# Point mutations in a minibinder against a HypC/HybG/HupF chaperone

The target is a bacterial hydrogenase formation chaperone of the HypC/HybG/HupF family.

Target sequence: MCLAIPGKLIAISQEHGLKMGSVDISGSVTRACLEYVPDIQVGQYTIVHAGFALKIIDEAEAAESMRVWNELLRAEAEERSARERR

Starting binder sequence: HNLFPKLSAREARRFLREEFEFLRDMYLATGLSAEKGIRLVRFFLSGFLEVNPGARRDVRRFERDFREFLRRQQ

The predicted pose of the binder on its target:
């Protein structure tokens, strides 16, 4: 299962001693911990795994990663639907 | 919002086992304090449990095991 999802950082905050961010993933905003990428800036892209931003990536990398992620989601949905039709 | 998929019991156990190794390795590589390490773990587990409420026992075991790992690093 692919666990790394690209997104754009749109806000930074501090919460319970952790640097946190709001990451826009295809229009859906999720929170992610930024402690592993302390130098990230609003407007940069990152890869989110298990609620953690892991690295700063460029726009081209983000687009390619999102394309791969979308294919995985579509394939999982088709597999689940096939099981339910039994 | 939440990035975790809803998983079967078997899938959840496998996922948590893999994520334990990931979080352990990141803690060792980054030099974070034990206090911050546990905050990161609790953040992760809270999000996972929201999507997978049936995994409560596995989540408790995960946190217990990670706290023990942190204790041994001191």
């Amino acid at each position: 299962m692919c666990l790394a999802i690209p997104g754009k950082l749109i806000a930074i905050s501090q919460e319970h001693g952790l640097k946190m961010g709001s990451v826009d993933i295809s229009g859906s905003v999720t929170r992610a911990c930024l402690e592993y990428v302390p130098d990230i800036q609003v407007g940069q892209y990152t890869i989110v795994h298990a609620g953690f931003a892991l690295k700063i990536i460029d726009e081209a990398e983000a687009a390619e990663s999102m394309r791969v992620w979308n294919e995985l989601l579509r394939a999982e949905a088709e597999e689940r639907s096939a099981r339910e039709r039994r | 919002h939440n990035l975790f998929p809803k998983l079967s019991a078997r899938e959840a156990r496998r996922f948590l086992r893999e994520e334990f190794e990931f979080l352990r390795d990141m803690y060792l590589a980054t030099g974070l304090s034990a206090e911050k390490g546990i905050r990161l773990v609790r953040f992760f587990l809270s999000g996972f449990l929201e999507v997978n409420p049936g995994a409560r026992r596995d989540v408790r075991r995960f946190e217990r095991d990670f706290r023990e790992f942190l204790r041994r690093q001191q």

All structures and binding outcomes described here are computational predictions, not measurements.

## Trial 1: F22Y

F22Y adds a hydroxyl to a ring in binder helix 1 that rests against target H49 and L54. Relative to the starting design, which is the initial reference, the mutation is predicted to be harmful to binding. The variant cannot be placed reliably on the target. The hydroxyl may crowd the site or be buried without a hydrogen-bond partner.

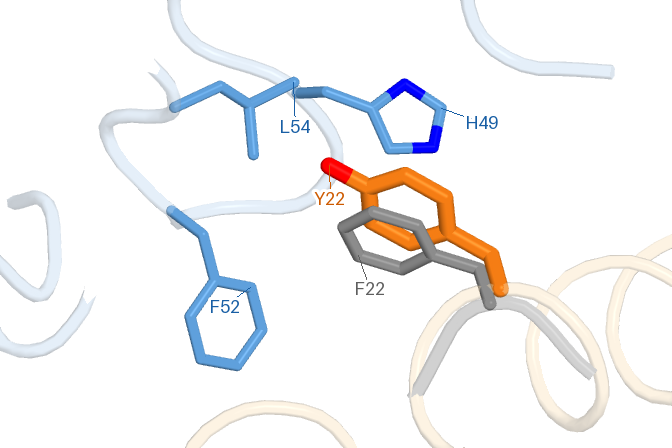
F22Y beside target H49, F52 and L54, with the old side chain in gray, the new one in orange and target residues in blue. Here and below, any dashes link polar atoms that lie close in one sampled model; the description keeps to bonds found in a majority of the models.

## Trial 2: F44A

F44, in binder helix 2, contacts target A50 and F52, and F44A cuts it back to a methyl group. Swapped into the reference, the change impairs predicted binding. No dependable complex emerges, probably because alanine leaves the space over these nonpolar residues unfilled.

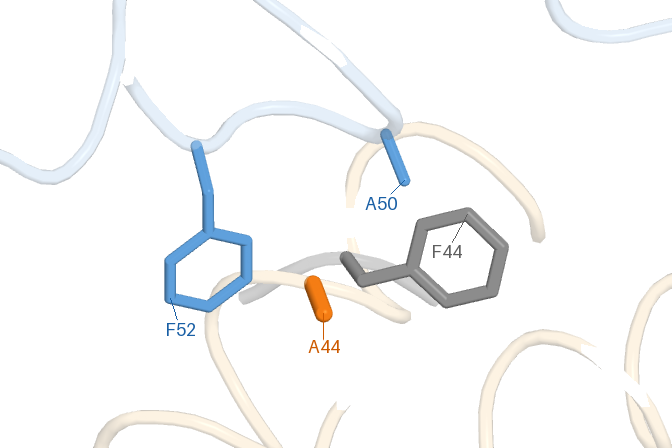
F44A shown with target A50 and F52.

## Trial 3: F22T

F22T replaces the helix 1 ring lying on target H49 and L54 with a small, polar side chain. Against the reference, the variant loses on predicted affinity, and its binding mode is uncertain. Threonine offers less packing surface and is a poorer helix former. Together with F22Y, this suggests that the site prefers a large, fully nonpolar group.

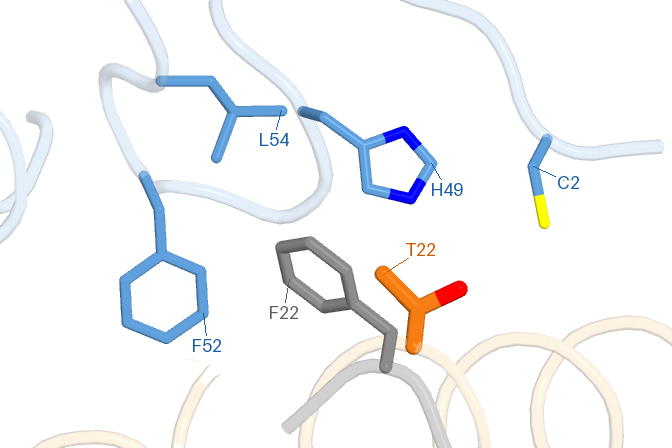
F22T near target C2, H49, F52 and L54.

## Trial 4: F44I

F44I puts a branched aliphatic side chain where the binder's ring meets target A50 and F52. Binding drops, according to the model, and no well-defined interface is obtained. Hydrophobicity alone appears insufficient here, since isoleucine lacks the reach and flat face of phenylalanine.

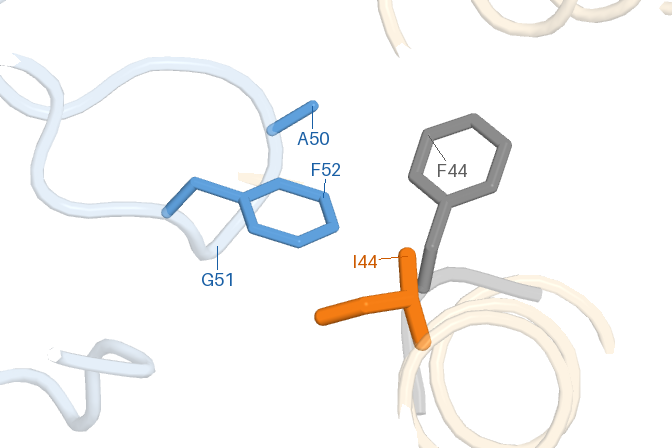
F44I with target A50, G51 and F52.

## Trial 5: L40K

L40, in binder helix 2, sits among target L18, C33, E35 and F52. L40K, which introduces a positive charge, is computed to be detrimental to binding. The complex is too uncertain to assign new contacts. Lysine could in principle pair with target E35, but the cost of burying its charge among mostly nonpolar neighbors likely dominates.

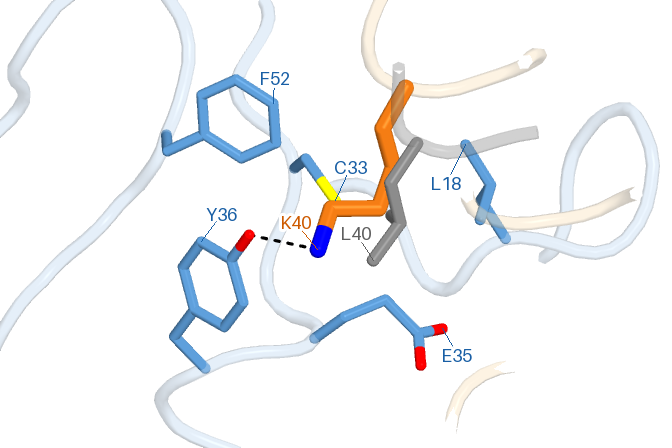
L40K among target L18, C33, E35, Y36 and F52.

## Trial 6: E19D

E19, in binder helix 1, lies against target H49 and hydrogen-bonds to it. E19D keeps the charge and removes a methylene group. Introduced into the reference, it weakens modelled binding. The variant has no reliable docked structure, but a shorter side chain plausibly makes less complete contact with the histidine.

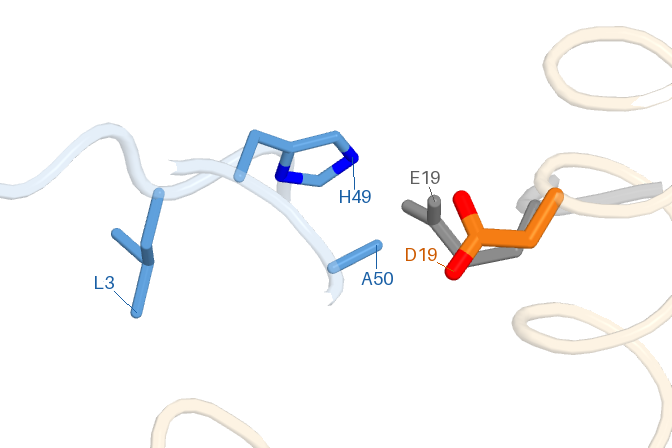
E19D beside the target's L3, H49 and A50.

## Trial 7: L40Y

L40Y installs an aromatic ring where the binder's leucine touches target L18, C33, E35 and F52. Predicted binding falls, and the binder's position on the target is unresolved. Tyrosine is probably too bulky for this space and, like lysine, brings a polar tip into it.

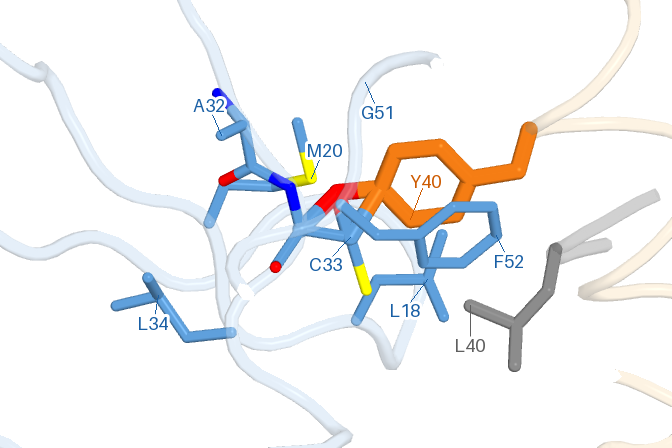
L40Y with nearby target residues, including L18, M20, C33 and F52.

## Trial 8: F43Y

F43Y adds a hydroxyl to the helix 2 ring that contacts target M20, C33, G51 and F52. Against the reference, the variant wins on predicted affinity. Y43 retains those contacts, also reaches target L18, and hydrogen-bonds to the backbone of target G51. Elsewhere, binder L3 loses its packing with target V48, as does binder L40 with target C33. The gain likely comes from a hydroxyl that finds a partner while the ring stays packed. F43Y is carried forward into the reference.

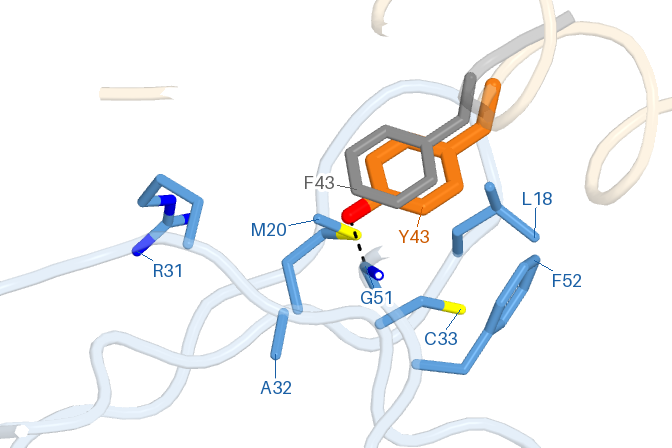
F43Y with target residues including L18, M20, C33, G51 and F52.

## Trial 9: K36H

K36, in binder helix 2, lies along target E35 and forms a salt bridge with it. K36H, which substitutes a shorter and largely neutral side chain, is predicted to be unfavorable for binding. Binder H36 hydrogen-bonds to E35, but the salt bridge and packing are gone, which may account for the decline. Binder F15 also loses contact with target C2, and binder R39 loses its hydrogen bond to the target H16 backbone.

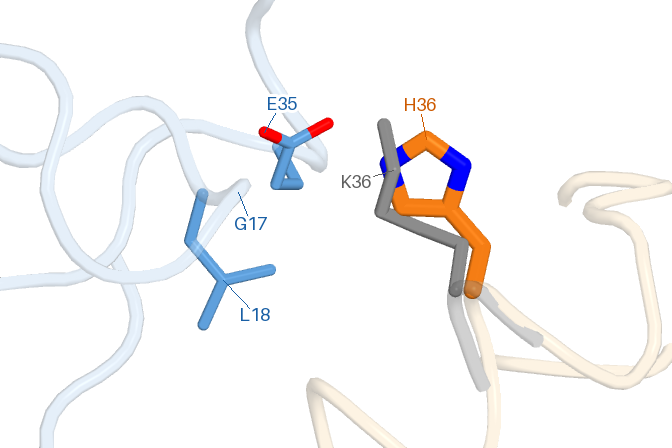
K36H beside target G17, L18 and E35.

## Trial 10: F44L

F44L exchanges the binder ring on target A50 and F52 for leucine. Placed in the reference, the change severely impairs predicted binding and yields no trustworthy complex. Leucine is nonpolar and well suited to a helix, so the likely deficit, shared with alanine and isoleucine, is the missing aromatic surface against target F52.

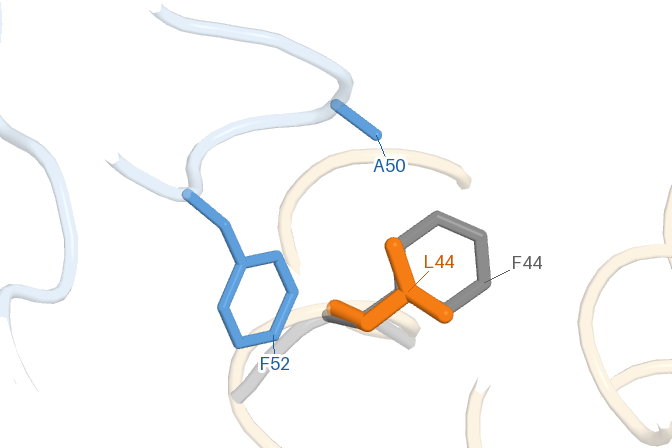
F44L next to target A50 and F52.

## Trial 11: Y43T

Binder Y43 contacts target L18, M20, C33, G51 and F52 and hydrogen-bonds to the G51 backbone. Y43T keeps a hydroxyl but removes the ring. Binding drops sharply in the model, with no well-supported bound arrangement. Threonine is presumably too short either to cover this patch or to bring its hydroxyl to the target backbone.

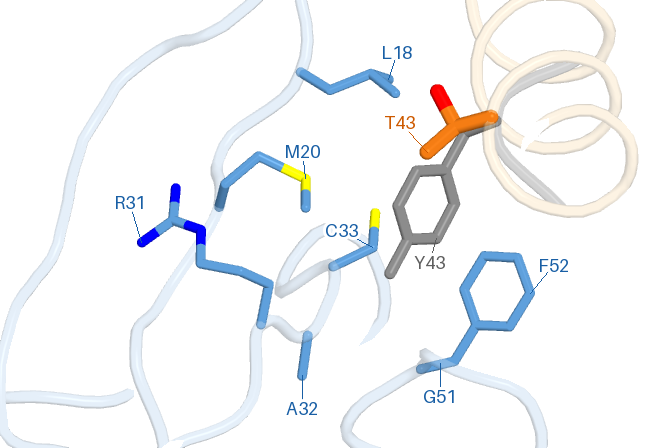
Y43T, with the variant overlaid on the reference pose, near target L18, M20, C33, G51 and F52.

## Trial 12: L3F

L3, in the binder's N-terminal loop, only grazes target I25, T30 and V48, and L3F replaces it with an aromatic residue. Against the reference, the variant wins by a wide margin on computed affinity. F3 settles against target I5, I25, T30, V48, A50 and G51, and binder H1 gains packing with target T30. The larger ring appears to fill a mostly hydrophobic pocket that leucine occupies loosely. The reference becomes L3F/F43Y.

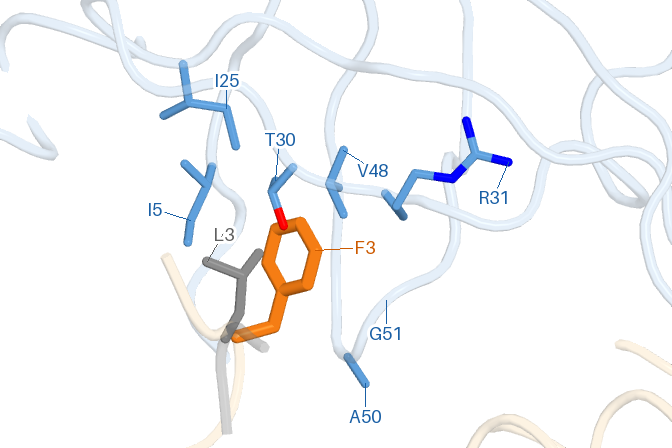
L3F among target residues including I5, I25, T30, V48, A50 and G51.

## Trial 13: Y43R

Y43R places a long, charged side chain where the binder's tyrosine covers target L18, M20, C33 and F52 and bonds to the G51 backbone. The mutation is predicted to be very harmful to binding, and its contacts cannot be assigned. Arginine has ample length and can donate hydrogen bonds, but its charge and flexibility probably suit this nonpolar patch poorly.

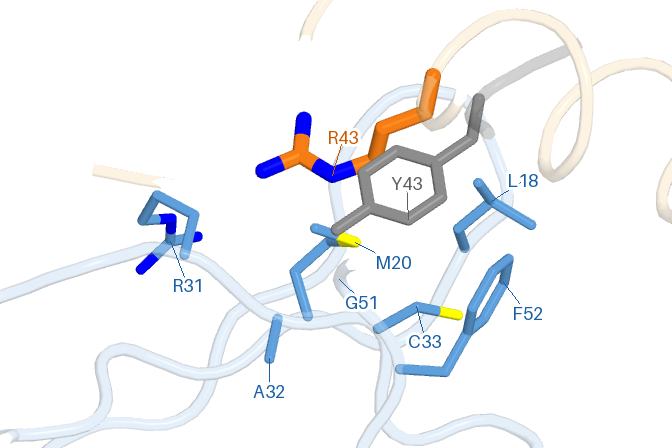
Y43R with surrounding target residues, including L18, M20, C33, G51 and F52.

## Trial 14: M26D

M26, in binder helix 1, leans on target Y36, and M26D makes it short and acidic. Swapped into the reference, the change greatly weakens modelled binding, leaving no credible bound structure. Methionine's flexible, sulfur-containing chain generally packs well against aromatic rings. Aspartate likely forfeits that contact and may also destabilize the helix.

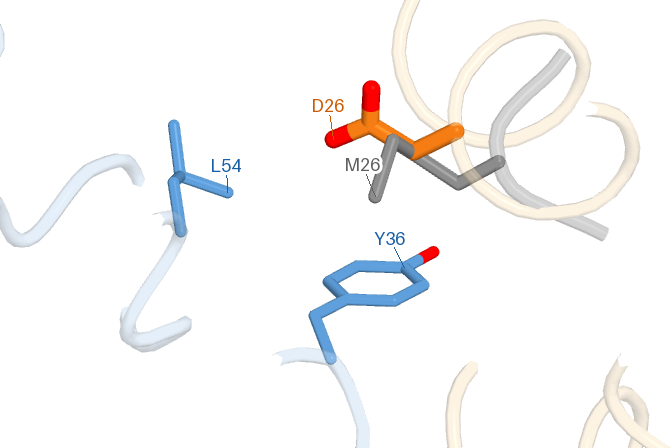
M26D beside target Y36 and L54.

## Trial 15: L40Y

L40Y is now applied to the L3F/F43Y reference, in which the leucine touches target L18, E35, Y36 and F52. Computed binding falls steeply, and the complex is again poorly defined. The direction matches trial 7, suggesting that the mutations at binder positions 3 and 43 make no room for tyrosine here.

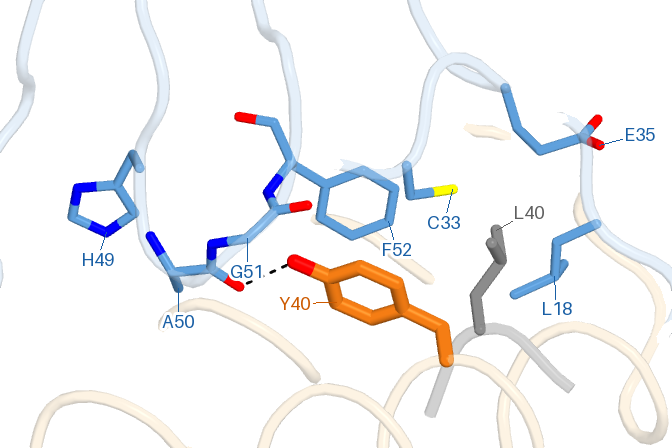
L40Y with target residues including L18, C33, E35 and F52.

## Trial 16: R39A

R39, in binder helix 2, touches target L18 and hydrogen-bonds to the backbone of target H16. R39A removes most of this side chain. Compared with the reference, the variant loses on predicted affinity. A39 still contacts L18 but cannot bond to H16, while binder K36 gains a hydrogen bond to the target G17 backbone. That new bond apparently does not make up for the arginine's larger surface and polar contact.

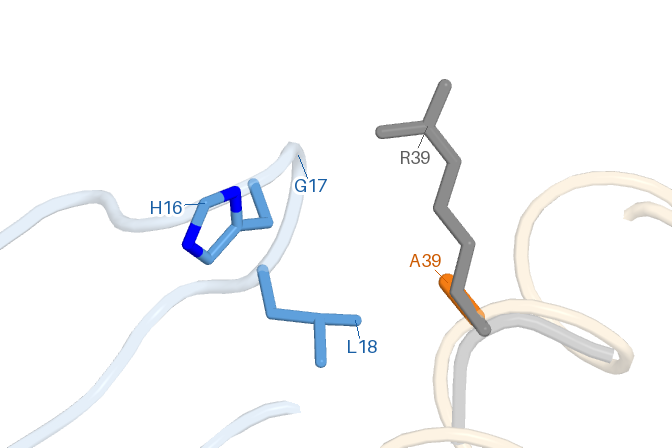
R39A near target H16, G17 and L18.

## Trial 17: K6R

K6, in the binder's N-terminal loop, has no persistent contact with the target. K6R, which preserves the positive charge, is predicted to be inconsequential for binding. R6 also finds no lasting partner, consistent with a position outside the interface. The reference keeps K6.

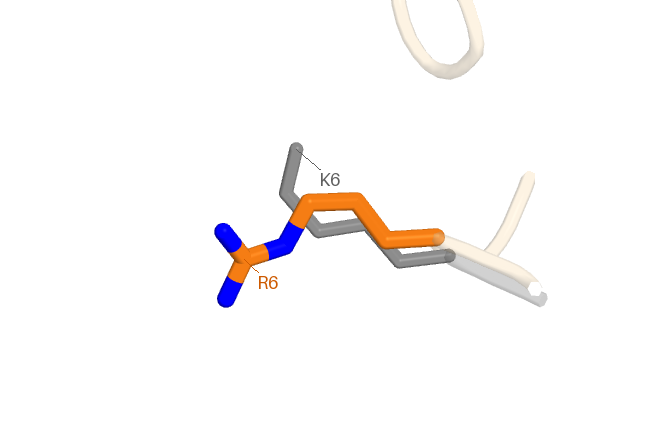
K6R, with no target residue close enough to be drawn.

## Trial 18: E19D

E19D is now applied to L3F/F43Y, where the glutamate still packs against and hydrogen-bonds to target H49. In this reference, the change strongly impairs predicted binding. D19 keeps the hydrogen bond but loses the packing. Glutamate's extra methylene therefore seems to matter, perhaps by letting the side chain lie along the histidine while bonding to it.

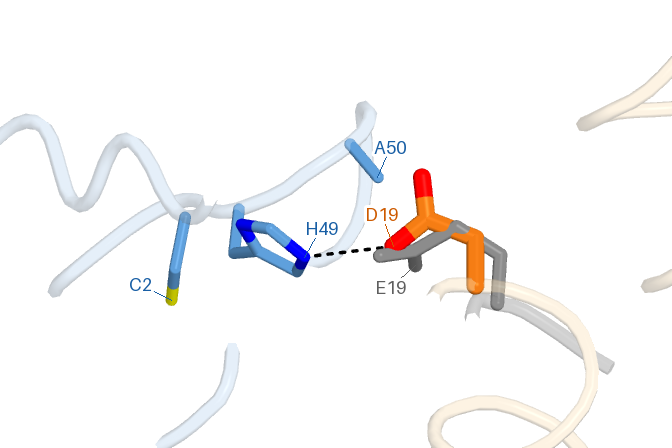
E19D with target C2, H49 and A50.

## Trial 19: L32H

L32, in the loop between the binder's helices, touches target Y36, and L32H replaces it with a polar ring. Binding rises, according to the model. H32 keeps the Y36 contact and also meets target E35, so histidine may better suit a site that is both aromatic and acidic. Binder H1 loses its packing with target T30, and binder R39 loses its hydrogen bond to target H16, suggesting that neither interaction is essential. L32H is carried forward.

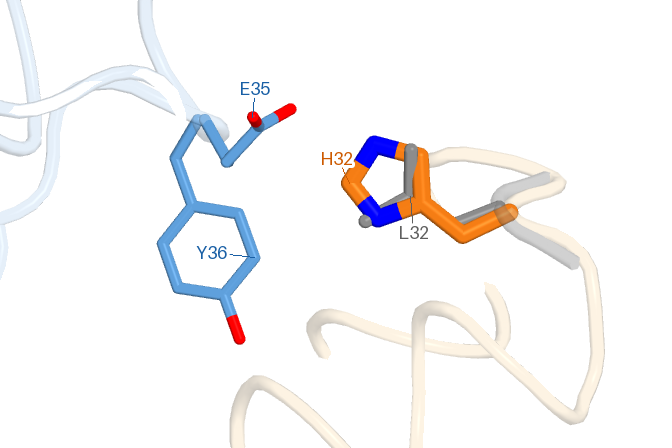
L32H beside target E35 and Y36.

## The L3F/L32H/F43Y design

The best design of the series carries L3F/L32H/F43Y. It is predicted to bind far better than the starting design, and its interface is modelled with confidence.

Final binder sequence: HNFFPKLSAREARRFLREEFEFLRDMYLATGHSAEKGIRLVRYFLSGFLEVNPGARRDVRRFERDFREFLRRQQ

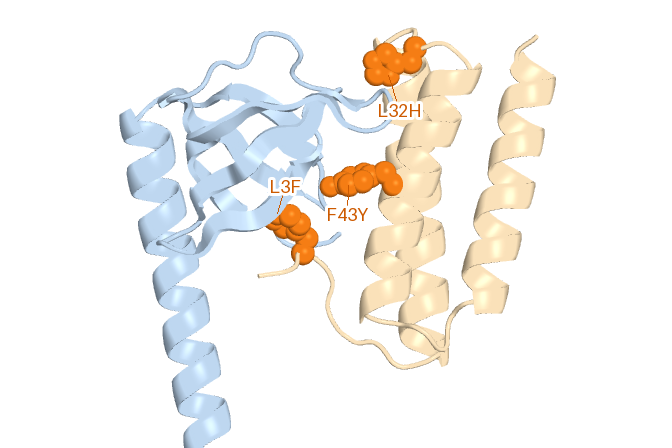
The whole final complex, with the target in pale blue, the binder in pale orange and the L3F/L32H/F43Y side chains as orange spheres.

## What the predictions favor against this target

The predictions favor a hydrophobic, largely aromatic binder face around target residues V48 to L54. At binder position 3, phenylalanine is strongly preferred to leucine for the pocket lined by target I5, I25 and V48. Phenylalanine is also the best residue tried at position 22, against target H49, F52 and L54, and at position 44, against target A50 and F52. Position 43 favors tyrosine, which in the final model hydrogen-bonds to the backbones of target C33 and G51. Binder L40 and M26 extend the nonpolar surface toward target L18 and Y36.

Around this core, the predictions favor polar side chains that also provide packing. These are glutamate at binder position 19 for target H49, histidine at 32 for target E35 and Y36, lysine at 36 for the salt bridge with target E35, and arginine at 39 over target L18. Binder position 6 accepts lysine and arginine about equally.

The predictions argue against putting charge into the core (L40K, Y43R, M26D), replacing its rings with smaller side chains (F22T, Y43T, F44A, F44I, F44L), and shortening the long polar residues (E19D, K36H, R39A). Tyrosine is disfavored at positions 22 and 40, so an added hydroxyl appears useful only where it has both room and a partner, as at position 43.